# A nanobody against an archaeal DUF4468 domain-containing protein

A tryptophan stands on one helix of this archaeal DUF4468 domain-containing protein, offering its broad indole ring to a binder. Charged residues share the helix, and other aromatic side chains lie on neighbouring strands and loops.

Target sequence: MKYAIVESKLKTNKTRSYLWNKINTPQKIVRIEEFKNAKIKKISENNFEVIAKDYHVLLTFIPKKGVNQVFIGVKNYPMTWFEIKGETNCTVVHSEYKRMDSGMSKENLKKEIEWVKNHFLEELEEIAK

Starting nanobody: QVQLQESGGGLVQPGGSLRLSCAASGFTSSISVERWYRQAPGEEREFVAFIFRKDDDANYADSVKGRFTISRDNGKNTLYLQMNSLKPEDTAVYFCVADPTPRNESWGQGTQVTVSS

The two are predicted to dock like this:
Amino acid sequence: MKYAIVESKLKTNKTRSYLWNKINTPQKIVRIEEFKNAKIKKISENNFEVIAKDYHVLLTFIPKKGVNQVFIGVKNYPMTWFEIKGETNCTVVHSEYKRMDSGMSKENLKKEIEWVKNHFLEELEEIAK
Amino acid sequence: QVQLQESGGGLVQPGGSLRLSCAASGFTSSISVERWYRQAPGEEREFVAFIFRKDDDANYADSVKGRFTISRDNGKNTLYLQMNSLKPEDTAVYFCVADPTPRNESWGQGTQVTVSS
């Protein structure tokens, strides 16, 4: 399987601490990602399991730096993450590994990637509000 | 929440046709993209087709182009897959999928399509 990183970035005048406070719990991630009817199970201090009918996600929090999300059993986007870069005029980043060999044409894949990037930007704008 | 129910599967001879339907209910106004996937026994789920709701831009896997047509009925919240010139390799469980946003997808239960003489 072939993967590429698909990402969106947003420059903001918000601090690292402000941005971290917007993403620093599994409940906040569930809200941002809109995981419907999710059950959250704590595994350890920075590791959580999010389970719903259509999702099984392992969350790993890297304090003040970001959040990794592993989608169990998903081939098309097995891992996604948020990153905070900088201290006082930060850049927030949302990224995923996107499967490139799923049988879509290059033109159709470009359309889907643009849809994903636009959605990521919407999430980042909400975080930086 | 979106709930999806497929129908229209069955047994058909090579060269035959079937039309699959996927009825959507719940918060369907938020759906942006709708898809068909299929899964043969012991295999990964395979992309078949998708359509953007905004402009009905239809997109297909190379293996089904010219034989399958994805479409929607806006008034009935129903997604269709017209399958023509069916081959034994099209045998699979077919799933419809609705995506309000990326990675927030809902899956149906699937409908079996069997192409055999």
């Amino acid at each position: 399987m072939k993967y590429a990183i698909v990402e969106s970035k947003l420059k903001t005048n918000k601090t690292r601490s402000y941005l971290w406070n917007k993403i620093n719990t599994p409940q906040k991630i569930v809200r941002i990602e809109e995981f419907k009817n999710a059950k959250i199970k704590k595994i350890s201090e920075n590791n959580f399991e999010v389970i719903a009918k259509d999702y099984h996600v392992l969350l790993t929090f890297i304090p003040k730096k970001g959040v990794n999300q592993v989608f169990i059993g998903v081939k098309n986007y097995p891992m996604t993450w948020f990153e905070i870069k900088g201290e006082t005029n930060c850049t927030v980043v949302h990224s995923e590994y996107k499967r490139m060999d799923s049988g879509m044409s290059k033109e159709n894949l470009k359309k889907e990637i643009e849809w994903v990037k636009n959605h990521f930007l919407e999430e980042l704008e909400e975080i930086a509000k | 929440q979106v709930q999806l129910q497929e129908s229209g599967g069955g047994l058909v001879q090579p060269g035959g046709s079937l039309r699959l339907s996927c009825a959507a209910s719940g918060f369907t106004s938020s759906i942006s993209v709708e898809r068909w996937y299929r899964q043969a026994p012991g295999e990964e789920r395979e992309f078949v087709a998708f359509i953007f709701r905004k402009d009905d831009d239809a997109n297909y896997a190379d293996s089904v182009k010219g034989r399958f047509t994805i479409s929607r009925d806006n008034g009935k919240n129903t997604l269709y897959l017209q399958m023509n010139s069916l081959k034994p390799e099209d045998t699979a469980v077919y799933f419809c999928v609705a995506d309000p946003t990326p990675r927030n997808e809902s899956w149906g239960q699937g409908t079996q399509v069997t192409v055999s003489s």

All structures and all gains or losses in binding here come from computation, and no measurement has confirmed them. Numbering runs sequentially along each chain, not by an antibody scheme. Each candidate is built from and compared with the reference, the best design so far.

## R35N, F52L and T101L

In the starting nanobody, CDR1 Arg35 forms a salt bridge with target Glu112, CDR2 Phe52 rests against Lys111 and Trp115, and CDR3 Thr101 touches His119. Replacing all three gives a candidate that is predicted to bind worse and has no reliable pose. Losing a charge pair and an aromatic ring could both matter, but their effects cannot be separated.

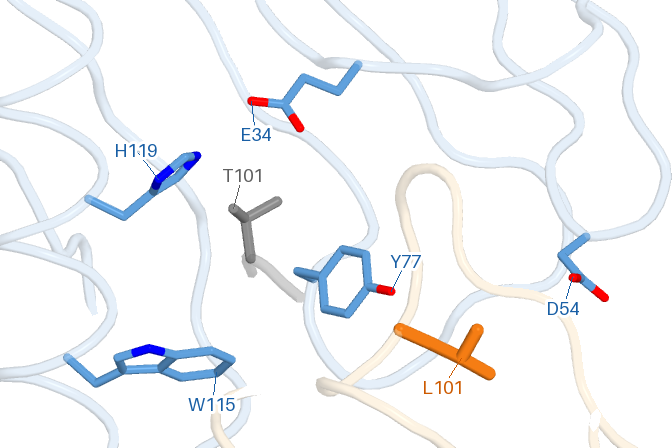
T101L overlaid on the earlier pose (old side chain gray, new one orange), with target residues including Tyr77, Trp115 and His119 in blue. In every panel, a dashed line is a polar contact in that particular model; the text goes by what most predictions agree on, which may be fewer bonds.

## S30R

Ser30, in the binder's CDR1, has no lasting contact with the target. With arginine here, the candidate comes out behind in the prediction. Its placement is uncertain, so contacts cannot explain the loss.

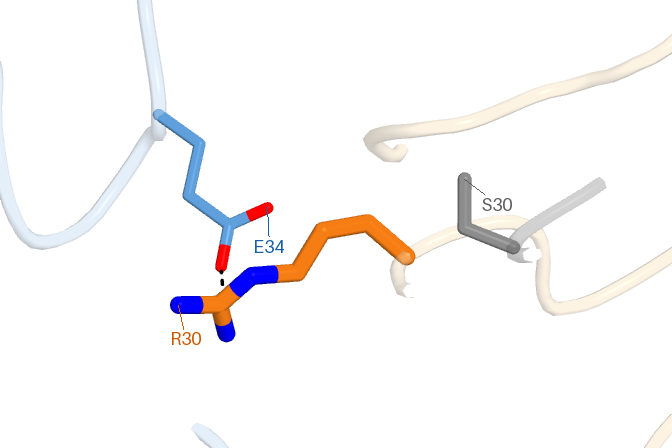
S30R with target Glu34.

## R103L

The binder's CDR3 Arg103 lies against target Phe71, Tyr77, Thr80 and Phe120. It forms salt bridges with Glu33 and Glu123, a hydrogen bond with Thr80 and a backbone hydrogen bond with Tyr55. The leucine candidate is predicted to bind worse. No dependable pose emerges, perhaps because this design relies on the polar contacts of the arginine side chain.

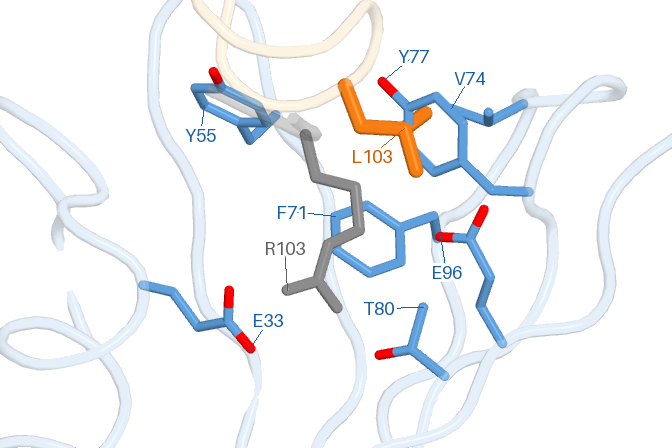
R103L overlaid on the earlier pose, with target residues including Glu33, Phe71, Tyr77 and Thr80.

## P100L

Pro100 sits in the binder's CDR3 without steadily touching the target. Leucine puts the candidate behind in the prediction and leaves its binding mode unresolved. Proline restricts the backbone, so a change in loop shape is one possible cause.

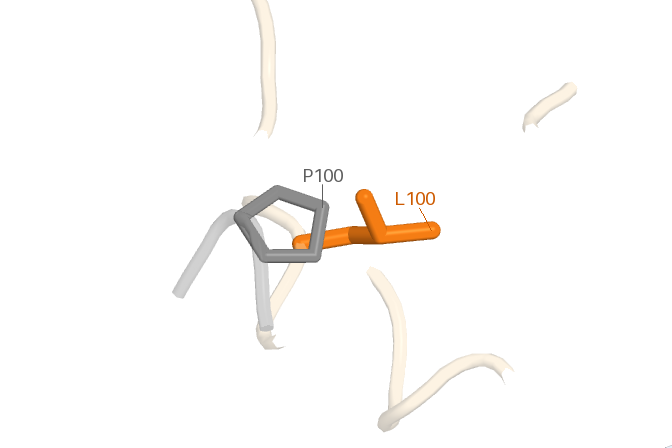
P100L overlaid on the earlier pose, with no target residue near enough to draw.

## S32P, R103G and N104S

The binder's CDR1 Ser32 grazes target Trp115, and Arg103 lies among the aromatic and acidic residues just described. Asn104 hydrogen-bonds to the backbone of target Glu34 and, through its own backbone, to Tyr55. Predicted binding is worse with the three substitutions, and the complex cannot be modelled reliably. Glycine removes a well-connected side chain, though any of the changes may contribute.

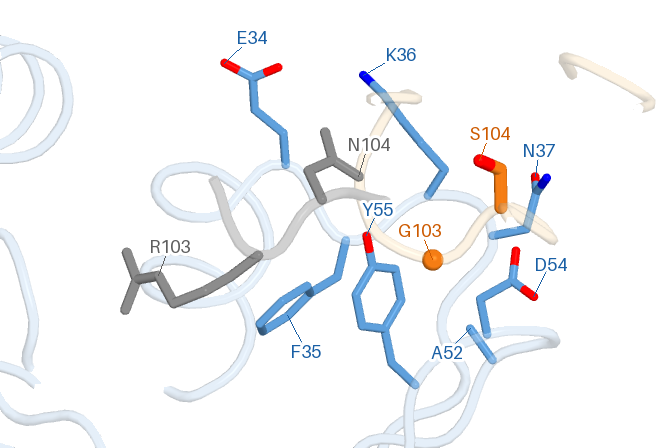
R103G and N104S overlaid on the earlier pose, with target residues including Glu34, Asp54 and Tyr55.

## E34M

The nanobody's own Glu34, in CDR1, makes no persistent target contact. The methionine candidate comes out ahead in the prediction and becomes the reference. Met34 makes no such contact either, so the benefit is presumably indirect, perhaps through local packing or the removal of a negative charge.

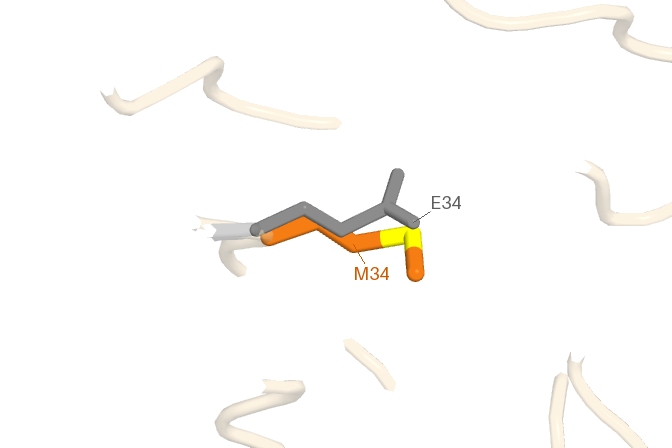
E34M, with no target residue near enough to draw.

## D57N

Asp57, in the binder's CDR2, forms a salt bridge with target Lys111. With asparagine, the candidate is predicted to bind far worse and lacks a trustworthy pose. The two side chains are almost the same shape, which points to the negative charge as the useful feature.

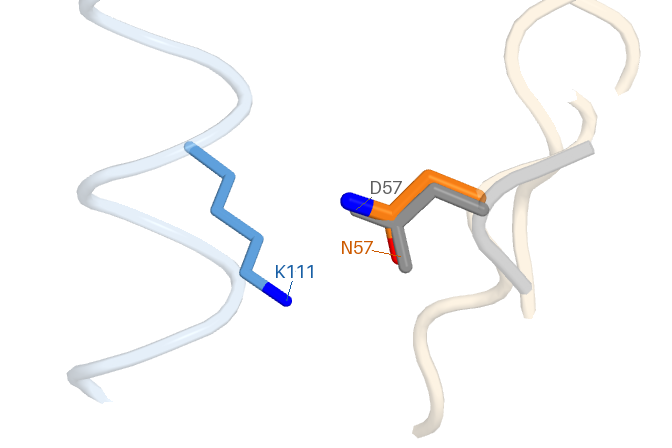
D57N with target Lys111.

## R53V

Arg53, also in the binder's CDR2, has no steady partner on the target. Valine is predicted to bind better, and this candidate takes over as the reference. Val53 gains no partner, while binder Gln1 stops packing against target Lys36 and Asn59 against Asn108. The contacts do not account for the improvement.

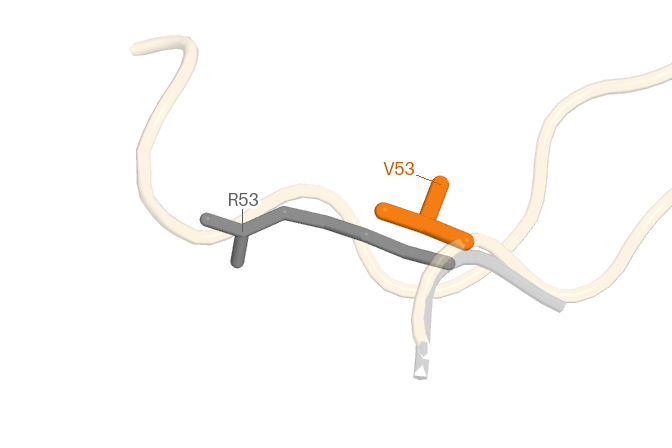
R53V, with no target residue close enough to show.

## D99N

The binder's CDR3 Asp99 lies against target Trp115. Changing it to asparagine brings the candidate out ahead in the prediction, and the substitution is kept.

Asn99 still touches the indole. Elsewhere, binder Ser29 gains a hydrogen bond to target Glu34, and Glu105 stops packing against Tyr77. A neutral amide probably costs less to shield from water beside an aromatic ring than a carboxylate does. Compare position 57, where the acid has a lysine to pair with.

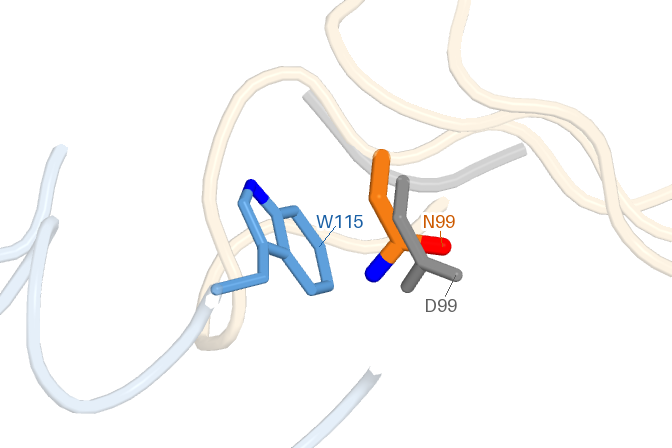
D99N with target Trp115.

## R35F

This candidate replaces only the binder's Arg35, the salt-bridge partner of target Glu112. It falls far behind in the prediction, with no convincing pose. Phenylalanine offers bulk but cannot balance the glutamate's charge. Together with the earlier candidate carrying R35N, this suggests that the position needs a positive side chain.

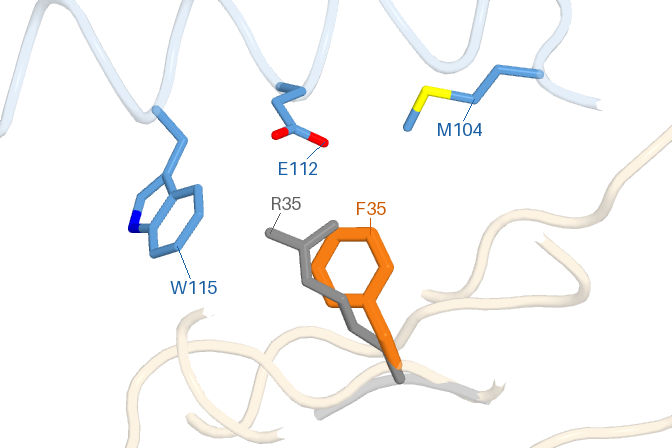
R35F overlaid on the earlier pose, with target Met104, Glu112 and Trp115.

## N59G

In the current reference, CDR2 Asn59 hydrogen-bonds to target Lys111. The glycine candidate is predicted to bind worse. Gly59 only brushes Asn108, and the binder also loses the Ser29 hydrogen bond to target Glu34 and the Glu44 salt bridge to Arg99. Binder Phe50 and Asp57 now pack against Lys111 and Ser32 hydrogen-bonds to Trp115, but these gains apparently fail to replace what the amide provides.

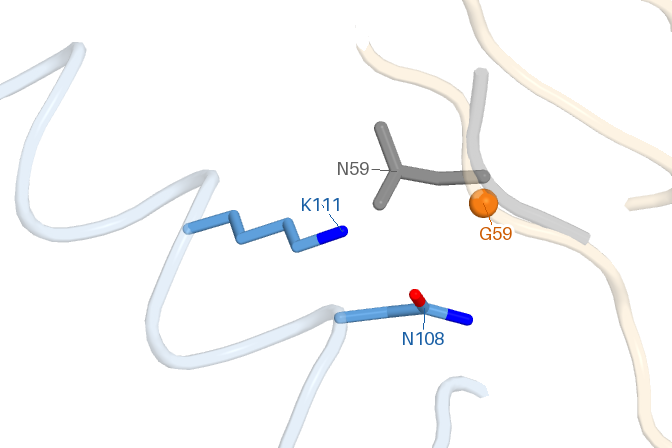
N59G with target Asn108 and Lys111.

## S30R, P100L and R103L

Binder Ser30 and Pro100 still have no steady target contacts. Arg103 now lies against target Glu33, Phe71, Tyr77 and Thr80 and pairs with Glu96, but sits near the like charge of Lys98. Together, the three substitutions come out ahead in the prediction, and all enter the reference.

Arg30 forms a salt bridge with target Glu34, despite the nearby positive Lys36. Leu100 makes no steady contact, and Leu103 nestles against Phe71, Tyr77, Thr80 and Phe120. Binder Tyr37 gains a hydrogen bond to Asn76, and Asn59 and Glu105 regain their packing, while the Ser29 hydrogen bond disappears.

Each substitution was unfavorable alone in the starting design. The reversal may reflect cooperation among them, the changes adopted since, or both.

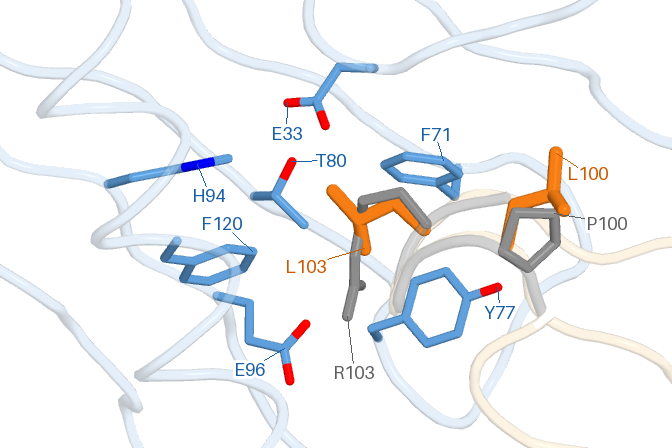
R103L and P100L with target residues including Phe71, Tyr77, Thr80 and Phe120.

## D57E

Binder Asp57 both packs against and forms a salt bridge with target Lys111. Lengthening it to glutamate leaves the prediction about level, so the reference stays. Glu57 keeps both interactions, although the contacts of binder Tyr37 with Asn76 and Asn59 with Asn108 lapse. Taken with D57N, this suggests that charge matters more here than length.

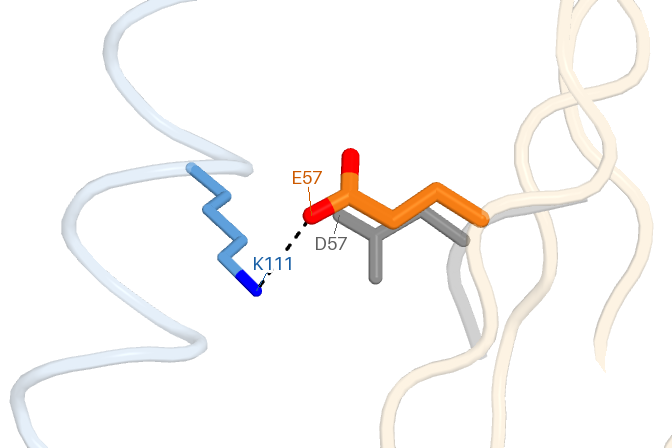
D57E with target Lys111.

## L103R

This substitution restores arginine where binder Leu103 touches target Phe71, Tyr77, Thr80 and Phe120. The candidate is predicted to bind worse. Arg103 pairs with Glu96 and makes a backbone hydrogen bond to Tyr55, but misses Phe120. Binder Tyr37 shifts from Asn76 to target Asp101, Phe47 gains a backbone bond to Ser102, and Ser32 and Asn59 lose packing.

This comparison isolates position 103. In the present background, the largely aromatic pocket seems to suit a nonpolar side chain better than a charged one, the reverse of the result in the starting design.

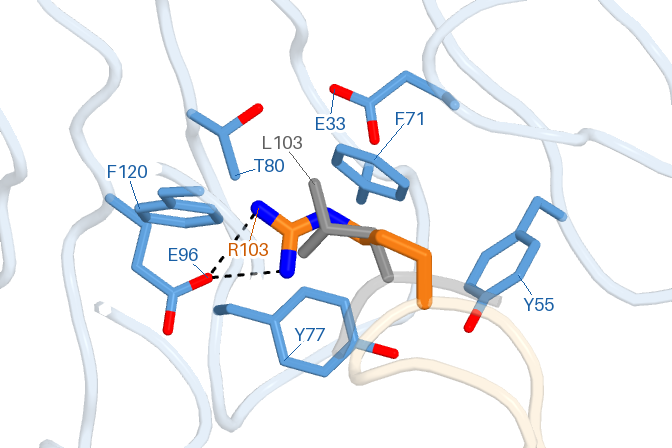
L103R with target residues including Tyr55, Phe71, Tyr77 and Glu96.

## L103V

Binder Leu103, in the same pocket, is shortened to valine. Predicted binding is essentially unchanged, and leucine is retained. Val103 keeps target Phe71 and Tyr77 and touches Phe35 in place of Thr80 and Phe120, while binder Asn59 loses its packing on Asn108. The pocket appears to accept either aliphatic shape.

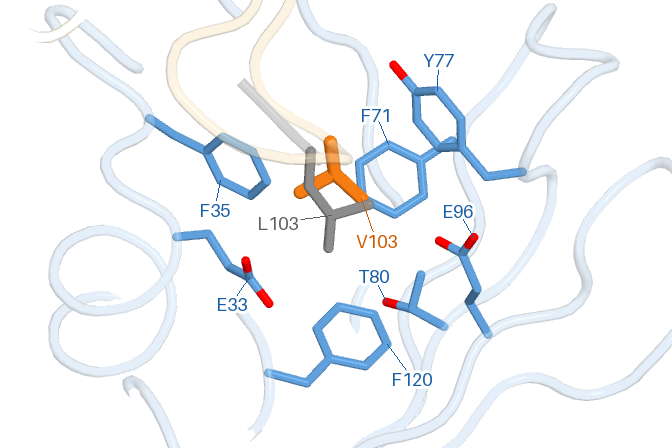
L103V with target residues including Phe35, Phe71 and Tyr77.

## F50H, L103V and S106H

The binder's CDR2 Phe50 rests on target Met104, Leu103 occupies the aromatic pocket, and CDR3 Ser106 just reaches Asp54. The combination comes out roughly even in the prediction and is not adopted.

His50 keeps the Met104 contact, Val103 touches Phe71 and Tyr77, and His106 packs against and hydrogen-bonds to Asp54. Binder Ser29, Phe47 and Pro102 gain contacts, but Arg30 loses its salt bridge. Gains and losses may cancel, and neither histidine can be judged separately.

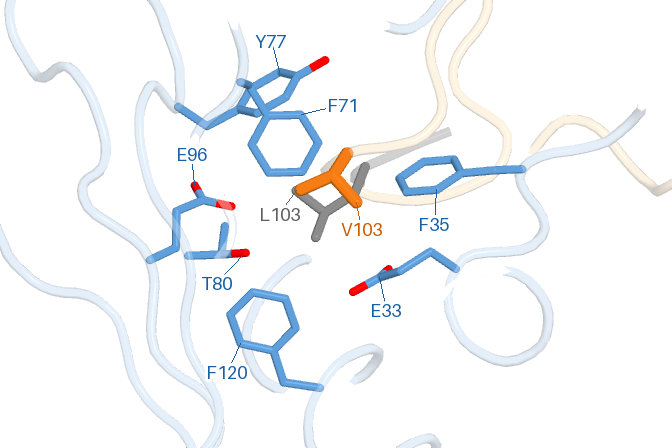
L103V in the combined candidate, with target residues including Phe71, Tyr77 and Phe120.

## F50I

Here only binder Phe50, the ring against target Met104, is replaced. Isoleucine comes out behind in the prediction. It still touches Met104, and the binder even adds a salt bridge from Asp55 to Lys111 and a hydrogen bond from Asn59 to Ser105, so the contacts alone do not explain the loss. A flat ring may fit the methionine better than a branched chain, consistent with histidine being tolerated in the preceding combination.

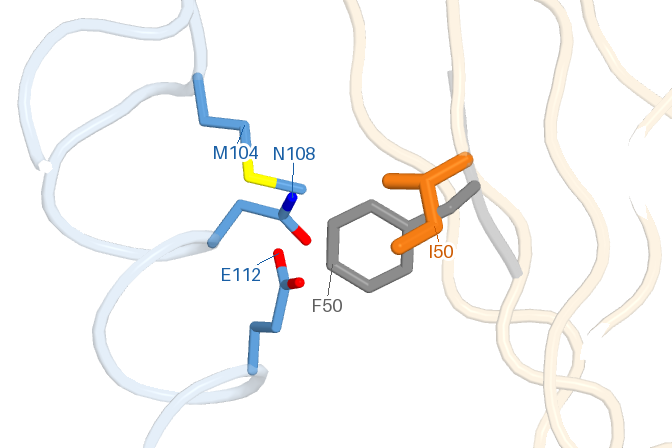
F50I with target Met104, Asn108 and Glu112.

## The resulting design

The best design carries S30R, E34M, R53V, D99N, P100L and R103L. It is predicted to bind far better than the starting nanobody, and its interface is modelled with confidence.

Final sequence: QVQLQESGGGLVQPGGSLRLSCAASGFTSRISVMRWYRQAPGEEREFVAFIFVKDDDANYADSVKGRFTISRDNGKNTLYLQMNSLKPEDTAVYFCVANLTPLNESWGQGTQVTVSS

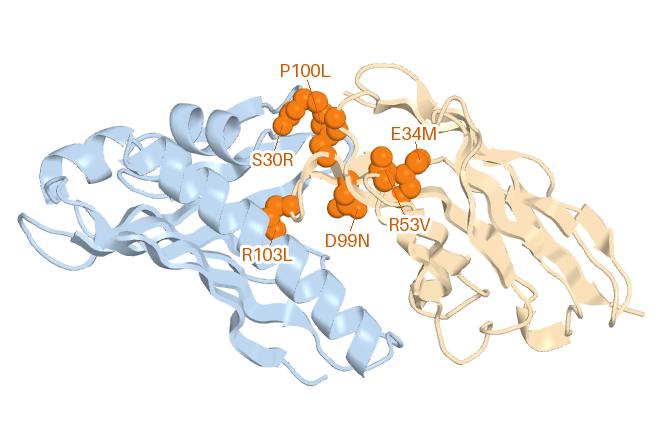
The final complex, with the target pale blue, the binder pale orange and the side chains that differ from the start as orange spheres.

## What this target wants from a binder

The predictions favor covering target Trp115 with uncharged side chains. Binder Ser32, Val33, Phe52, Asn99 and Pro102 do this, with asparagine preferred to aspartate at 99, while Thr101 and Pro102 extend the packing to His119. On the same helix, they favor complementary charges: arginine at binder position 35 for target Glu112, and either acid at 57 for Lys111. A ring at 50 suits target Met104, and asparagine at 59 does better than glycine beside Asn108 and Lys111.

At the pocket around target Phe71 and Tyr77, the predictions favor leucine or valine at binder position 103, but only in the later background, which includes Arg30 and Leu100. Met34 and Val53 are also favored despite making no steady target contact.

Above all, the predictions argue against neutralizing binder positions 35 and 57. They also disfavor glycine at 59, isoleucine at 50, and arginine at 103 once the other substitutions are in place.